Mutating an antibody Fv against a DUF7793 domain-containing protein

The target was a DUF7793 domain-containing protein from Mesonia.

Target sequence: MINYIRTDYAEIYLENGILFFNYFNIPNFDLKAAKKIVDDRISLQKEKAYPILCDMSAINYPDIEARKYLAFEGSLLIKAVAYIVAMDIPNHLLDFFIEVNPPRVPTKIFYQREKAIEYLQHYK

Starting heavy (HC) and light (LC) chains, each numbered sequentially: VH: EVQLQQSGAELVRPGALVKLSCKASGFSIIDYQMHWVKQRPEQGLEWIGRILPEIQFEIYDPKFQGKASITADTSSNTAYLQLSSLTSEDTAVYYCARSERPDGNSGMAYWGQGTSVTVSS VL: DIQMTQSPASLSVSVGETVTITCRASENVDNYLAWYQQKQGKSPQLLVYAASNLVDGVPSRFSGSGSGTQYSLKINSLQSEDFGNYYCQHNYYINQYTFGGGTKLEIK

The predicted pose of the binder on its target:
């Protein structure tokens, strides 16, 4: 069973009932990249919803067409989201995440991976 | 019309817990971001954190992690700030404020009147 | 953390004069900078957002400028109601809405 995917865009894997999603630096974050990212996540989840730990530390701001796509297709099969952020995450990236992350699931921001995992245990 | 009405002054003992409220009128907090700001006597302004009530998404200044807890009740249109393990350093005026959602680099345009908290033995 | 250095710390001036308050960030804040006025015993009031955008209802004698790490608030033709404290604030990072140390503006 494949429970790990790594591309030039992201590393995605399932571990202990949590989906780990690590964005890489994507120099040209266009619609092609957004489609590949969502397709890979959905393919790995195999119709099953998971709590997601999402590391946004390296992400570049997506272009307008990528943002539109992520807003519609990027929210599927999510039970809860824990974002990992660094001190250098600009506010305009949060604005992007609000735009694409639907308000229907519990969501929290953390600085420490261990605390984020602890939070997500409640949503397995 | 846009108003943020804060709860009354608090006189509390060290080690106690206090919960401050900020009731909004003229708008629905679900459509905005709500902030809390601290101002100690003879000192400037310190941002504590914010909440996006629509998704119950809260963000804190690291200095206030573990001290402050920000919540919002959209049905009562009220934001809350809870302060735990109070010390004399928590003696301050606490303001709530509103900003846009998404932020859009718009600043905090509307402020409550402030709530004085005095921590005294 | 981005450090905000605001100067001067205090200033005593006459009605009608022009005042400039400066704010320096330790890193680029990309125009994620606001200016607030706080009068004695009152809540802060937003004057300028996004470095240079004047809030509706704020007198046109106020203006913000700057970019990168260096920003200024200018008050032309100072009025008696302008006395009080002024704060810059960056909002560049999601968890840092950091205020400058403030400038006390006193009217002679």

All structures and outcomes were computed, and nothing was measured in a laboratory.

The first trial, LC Y93H in CDR-L3, was predicted to improve binding. Tyrosine had lain across the target loop from M87 to P90, whereas the smaller histidine packed only against D88. Elsewhere, HC R101 reached target I98. These contacts do not readily explain the gain. The mutant became the parent, the best design so far and the basis for the next trial.

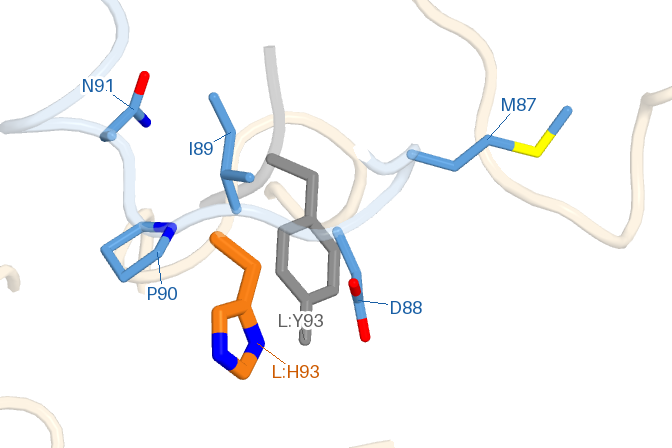
LC Y93H beside target residues M87 to N91, with the old side chain gray, the new one orange and the target blue. Dashes in these pictures mark polar contacts in a single prediction; the description keeps to bonds found in a majority of the models.

HC I55Y in CDR-H2 and HC D103Y in CDR-H3 together gave a predicted gain. I55 had touched target I109; tyrosine also reached T107 and I98 and hydrogen-bonded to the I98 backbone. D103 had made a backbone hydrogen bond to target D95, despite their like charges, while Y103 rested against E99 instead. Added packing or reduced repulsion may have helped, but the effects could not be separated. Both mutations were kept.

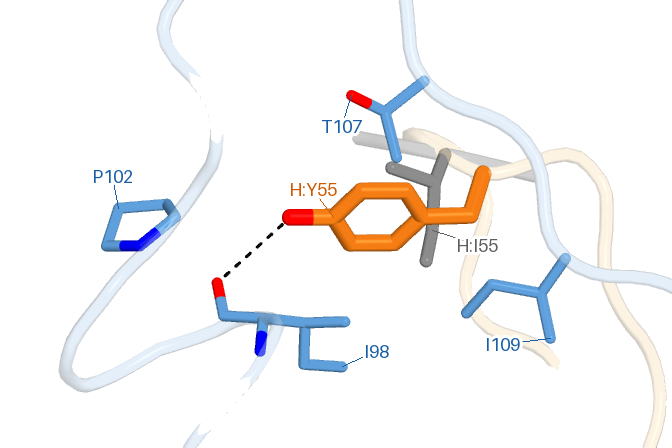
HC I55Y with target I98, P102, T107 and I109.

With HC P102K in CDR-H3, predicted affinity was lower. Proline had only grazed target E99. Lysine packed against target I98, but the neighboring HC R101 lost its salt bridge to E99. The rigid proline may have helped position that arginine, and it was retained.

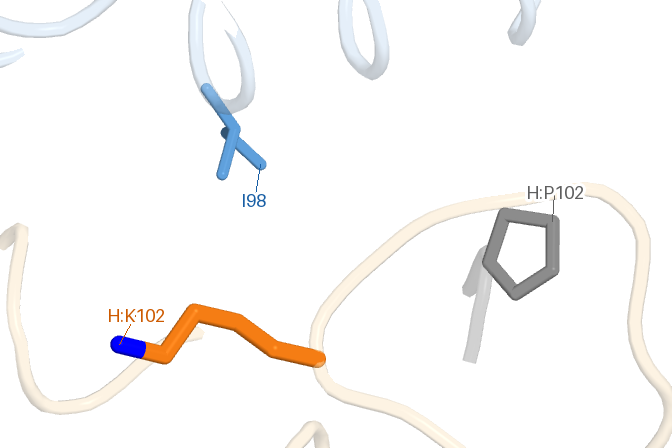
HC P102K near target I98, with the old binder superimposed on the new pose.

The CDR-H2 pair HC L52E and HC E58S was predicted to be deleterious. L52 had sat at the fringe of target I98 and I109, and glutamate there brought a negative charge close to target E99. S58 lacked the backbone hydrogen bond that E58 had made to target Y111. Either change could have been responsible, and neither was kept.

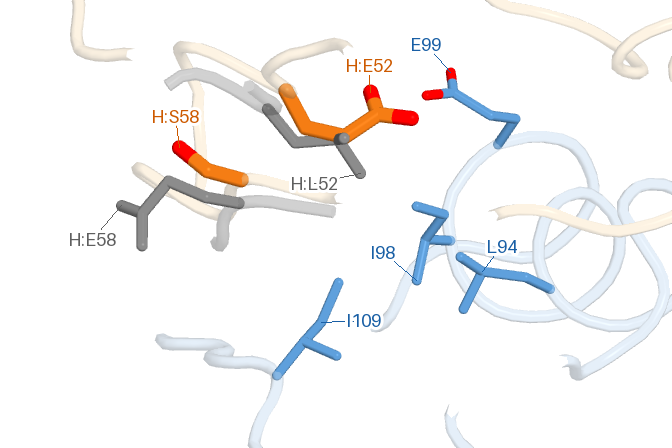
HC L52E and E58S with target L94, I98, E99 and I109.

HC G104F in CDR-H3 was predicted to be neutral. Glycine had offered a backbone hydrogen bond to target D95, whereas phenylalanine lay along the target helix, against N91, L94, D95, I98 and E99. Hydrogen bonds from HC Q56 to target K108 and from LC H93 to the target D88 backbone disappeared, perhaps offsetting the new packing. The parent was unchanged.

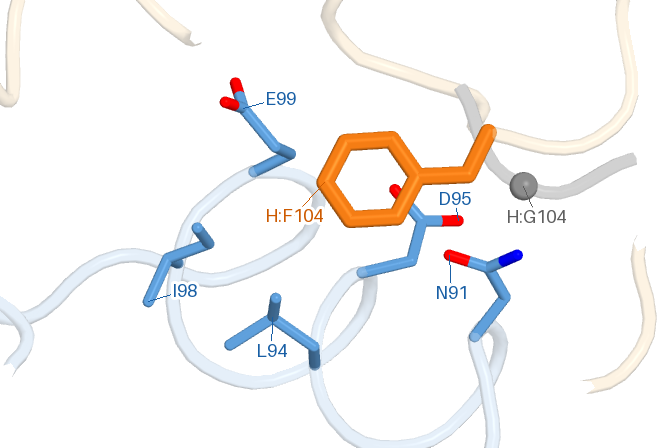
HC G104F with target N91, L94, D95, I98 and E99.

A large predicted loss followed HC F57V in CDR-H2. The phenylalanine had covered target V85, I109, F110 and Y111, a hydrophobic patch on and beside the strands. With valine, the complex could not be modelled reliably, so its contacts are unknown. The short side chain was probably unable to span the patch, and F57 stayed.

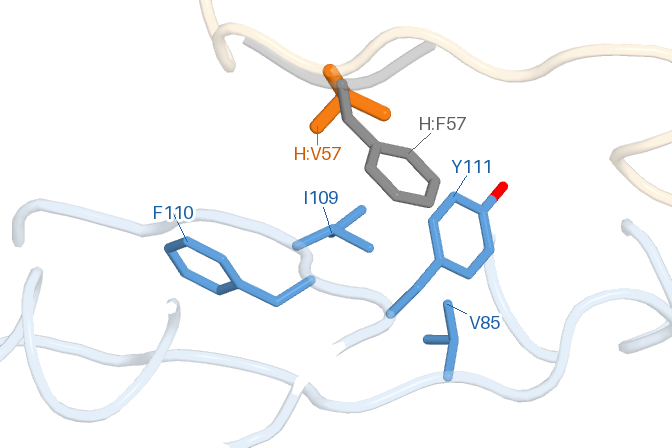
HC F57V with target V85, I109, F110 and Y111.

The HC R50I mutant, also in CDR-H2, was predicted to bind worse and was discarded. Arginine had hydrogen-bonded to target N91, while isoleucine made no consistent contact with the target. This suggested a need for a long, polar side chain.

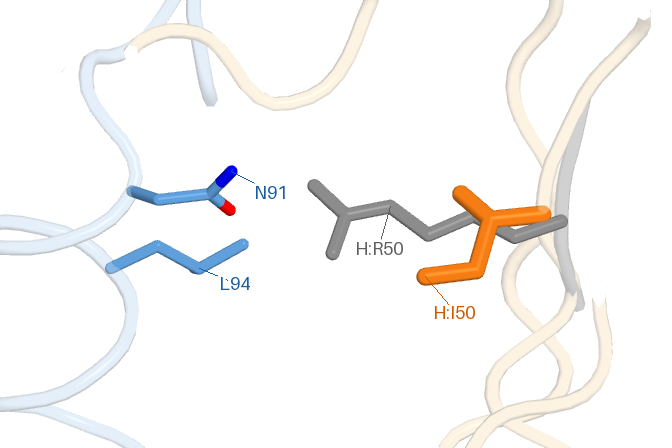
HC R50I with target N91 and L94.

Combining HC Y55L with HC Q56E was predicted to impair binding. Leucine preserved the packing against target I98, T107 and I109 but had no hydroxyl to bond to the I98 backbone. Glutamate replaced the glutamine's hydrogen bond and packing at target K108 with a salt bridge. Meanwhile, HC F57 lost target V85 and F110, and HC R101 lost its salt bridge to target E99. The new charge pair apparently did not compensate, and both mutations were dropped.

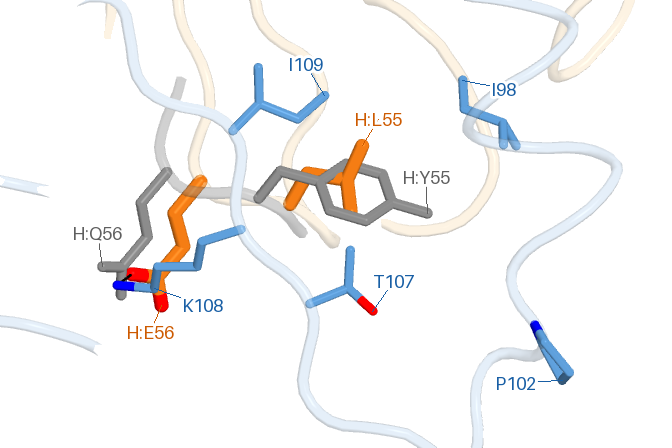
HC Y55L and Q56E with target I98, P102, T107, K108 and I109.

For HC F57I, predicted affinity was much lower. Isoleucine still touched target I109 and Y111 but fell short of V85 and F110. Taken with the valine result, this implied that hydrophobicity alone was insufficient and that the breadth of the ring mattered. F57 again remained.

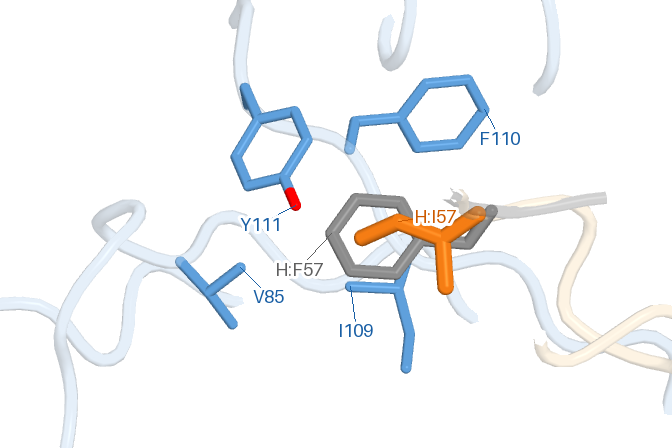
HC F57I with target V85, I109, F110 and Y111.

The triple mutation HC P53T, Y103D and G104F was predicted to be beneficial. Neither proline nor threonine at position 53, in CDR-H2, made a lasting target contact. Restoring D103 gave up the packing on target E99 and returned a like charge to the vicinity of target D95. F104 again traded glycine's hydrogen bond for broad contact with the helix. Since G104F alone had been neutral in prediction, the gain seemed to depend on one or both of the other mutations, in a way the contacts did not reveal. All three entered the parent.

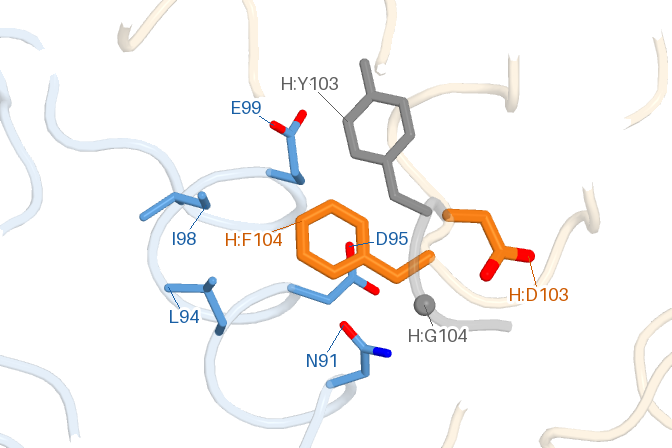
HC G104F and Y103D with target N91, L94, D95, I98 and E99.

HC F104N, LC Y32D and LC N91Q together produced a predicted loss. N104 exchanged the ring's helix packing for a backbone hydrogen bond to target D95. In CDR-L1, Y32 had rested on target N91 and H92, whereas aspartate only brushed H92. LC Q91, in CDR-L3, preserved the backbone hydrogen bond to target N91. Removal of the aromatic rings was a plausible cause, though neither was tested separately here. The parent stood.

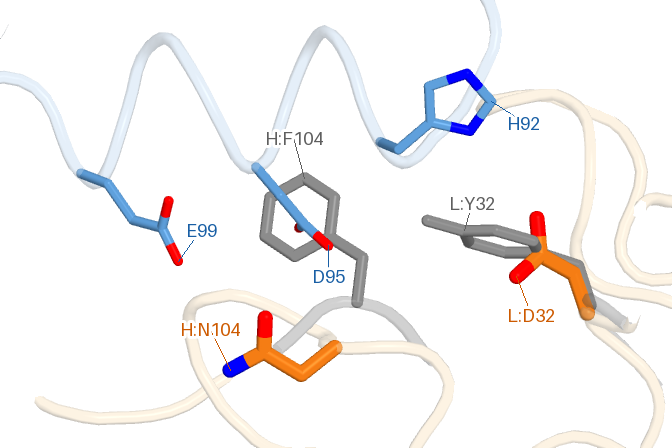
HC F104N and LC Y32D with target H92, D95 and E99, the old binder superimposed on the new pose.

HC R50F was predicted to bind far worse and was rejected. Like isoleucine, phenylalanine lost the hydrogen bond to target N91 and found no stable contact in its place. HC Y55 also lost its bond to the target I98 backbone. Greater bulk evidently could not substitute for arginine's polar tip.

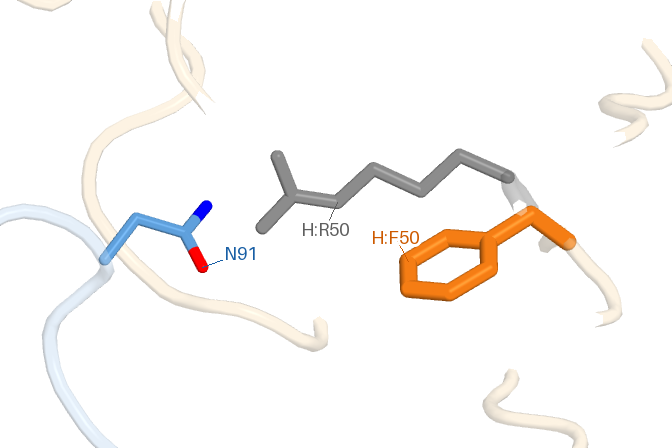
HC R50F with target N91.

Predicted affinity fell with HC Y55L, HC F104G and LC N91S combined. Leucine held target I98 and I109 but lost T107 and the hydrogen bond. Glycine regained its backbone bond to target D95 at the expense of the helix packing. LC S91 kept the bond to target N91, as expected for a backbone interaction. The HC mutations were thus the likelier causes, and none of the three was kept.

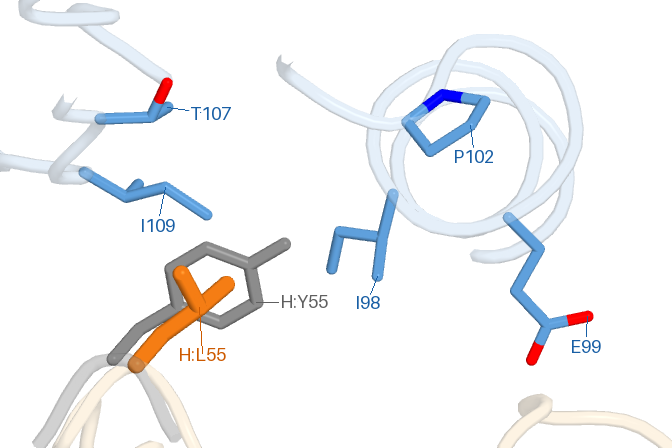
HC Y55L with target I98, E99, P102, T107 and I109.

LC Y32E gave a large predicted loss. Glutamate hydrogen-bonded to target H92 but gave up the tyrosine's packing against N91 and H92. As with the earlier aspartate, an acidic side chain appeared to be a poor replacement for the ring, and Y32 was retained.

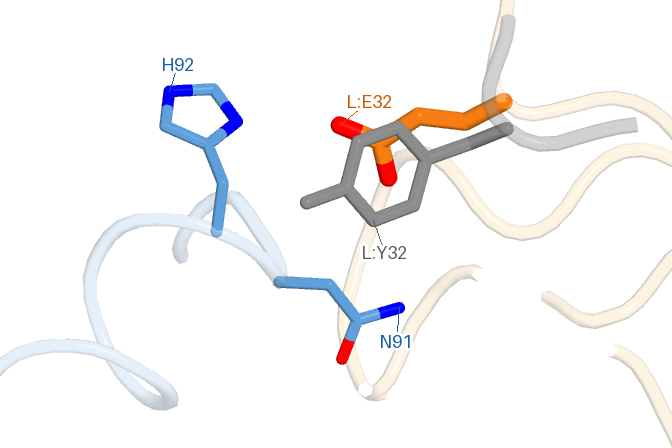
LC Y32E with target N91 and H92.

The best design came from the tenth trial and carried HC P53T, I55Y and G104F with LC Y93H. Its interface was modelled with confidence, and it was predicted to bind far better than the starting Fv.

Final sequences: VH: EVQLQQSGAELVRPGALVKLSCKASGFSIIDYQMHWVKQRPEQGLEWIGRILTEYQFEIYDPKFQGKASITADTSSNTAYLQLSSLTSEDTAVYYCARSERPDFNSGMAYWGQGTSVTVSS VL: DIQMTQSPASLSVSVGETVTITCRASENVDNYLAWYQQKQGKSPQLLVYAASNLVDGVPSRFSGSGSGTQYSLKINSLQSEDFGNYYCQHNYHINQYTFGGGTKLEIK

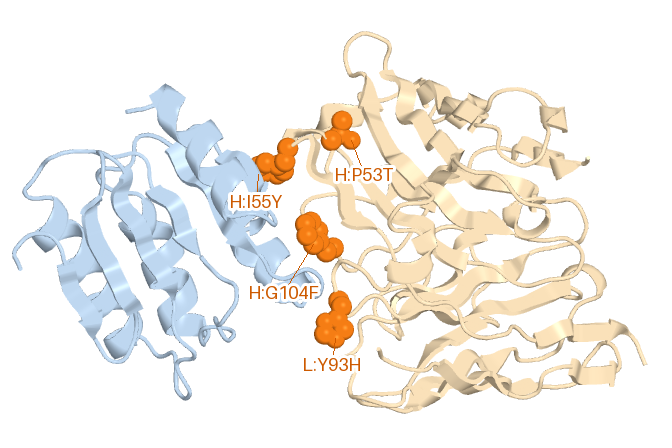
The final complex, with the target pale blue, the binder pale orange and side chains that differ from the start as orange spheres.

Overall, the predictions favored aromatic side chains over the target's exposed patches: phenylalanine at HC 57 on I109, F110 and Y111, and tyrosine at LC 32 on N91 and H92. Tyrosine at HC 55, bridging I98 and the strand, and phenylalanine at HC 104, along the helix, also featured, although their benefits appeared only in combinations. Target N91 was the polar center, bonded by HC R50, LC Y97 and the CDR-L3 backbone. LC I94 and N95 held the target loop from M87 to I89, histidine was preferred to tyrosine at LC 93, and HC R101 paired with target E99.

The predictions argued against small aliphatic residues at HC 57, nonpolar residues at HC 50, acids at LC 32, lysine at HC 102 and, less certainly, an acid at HC 52 near target E99.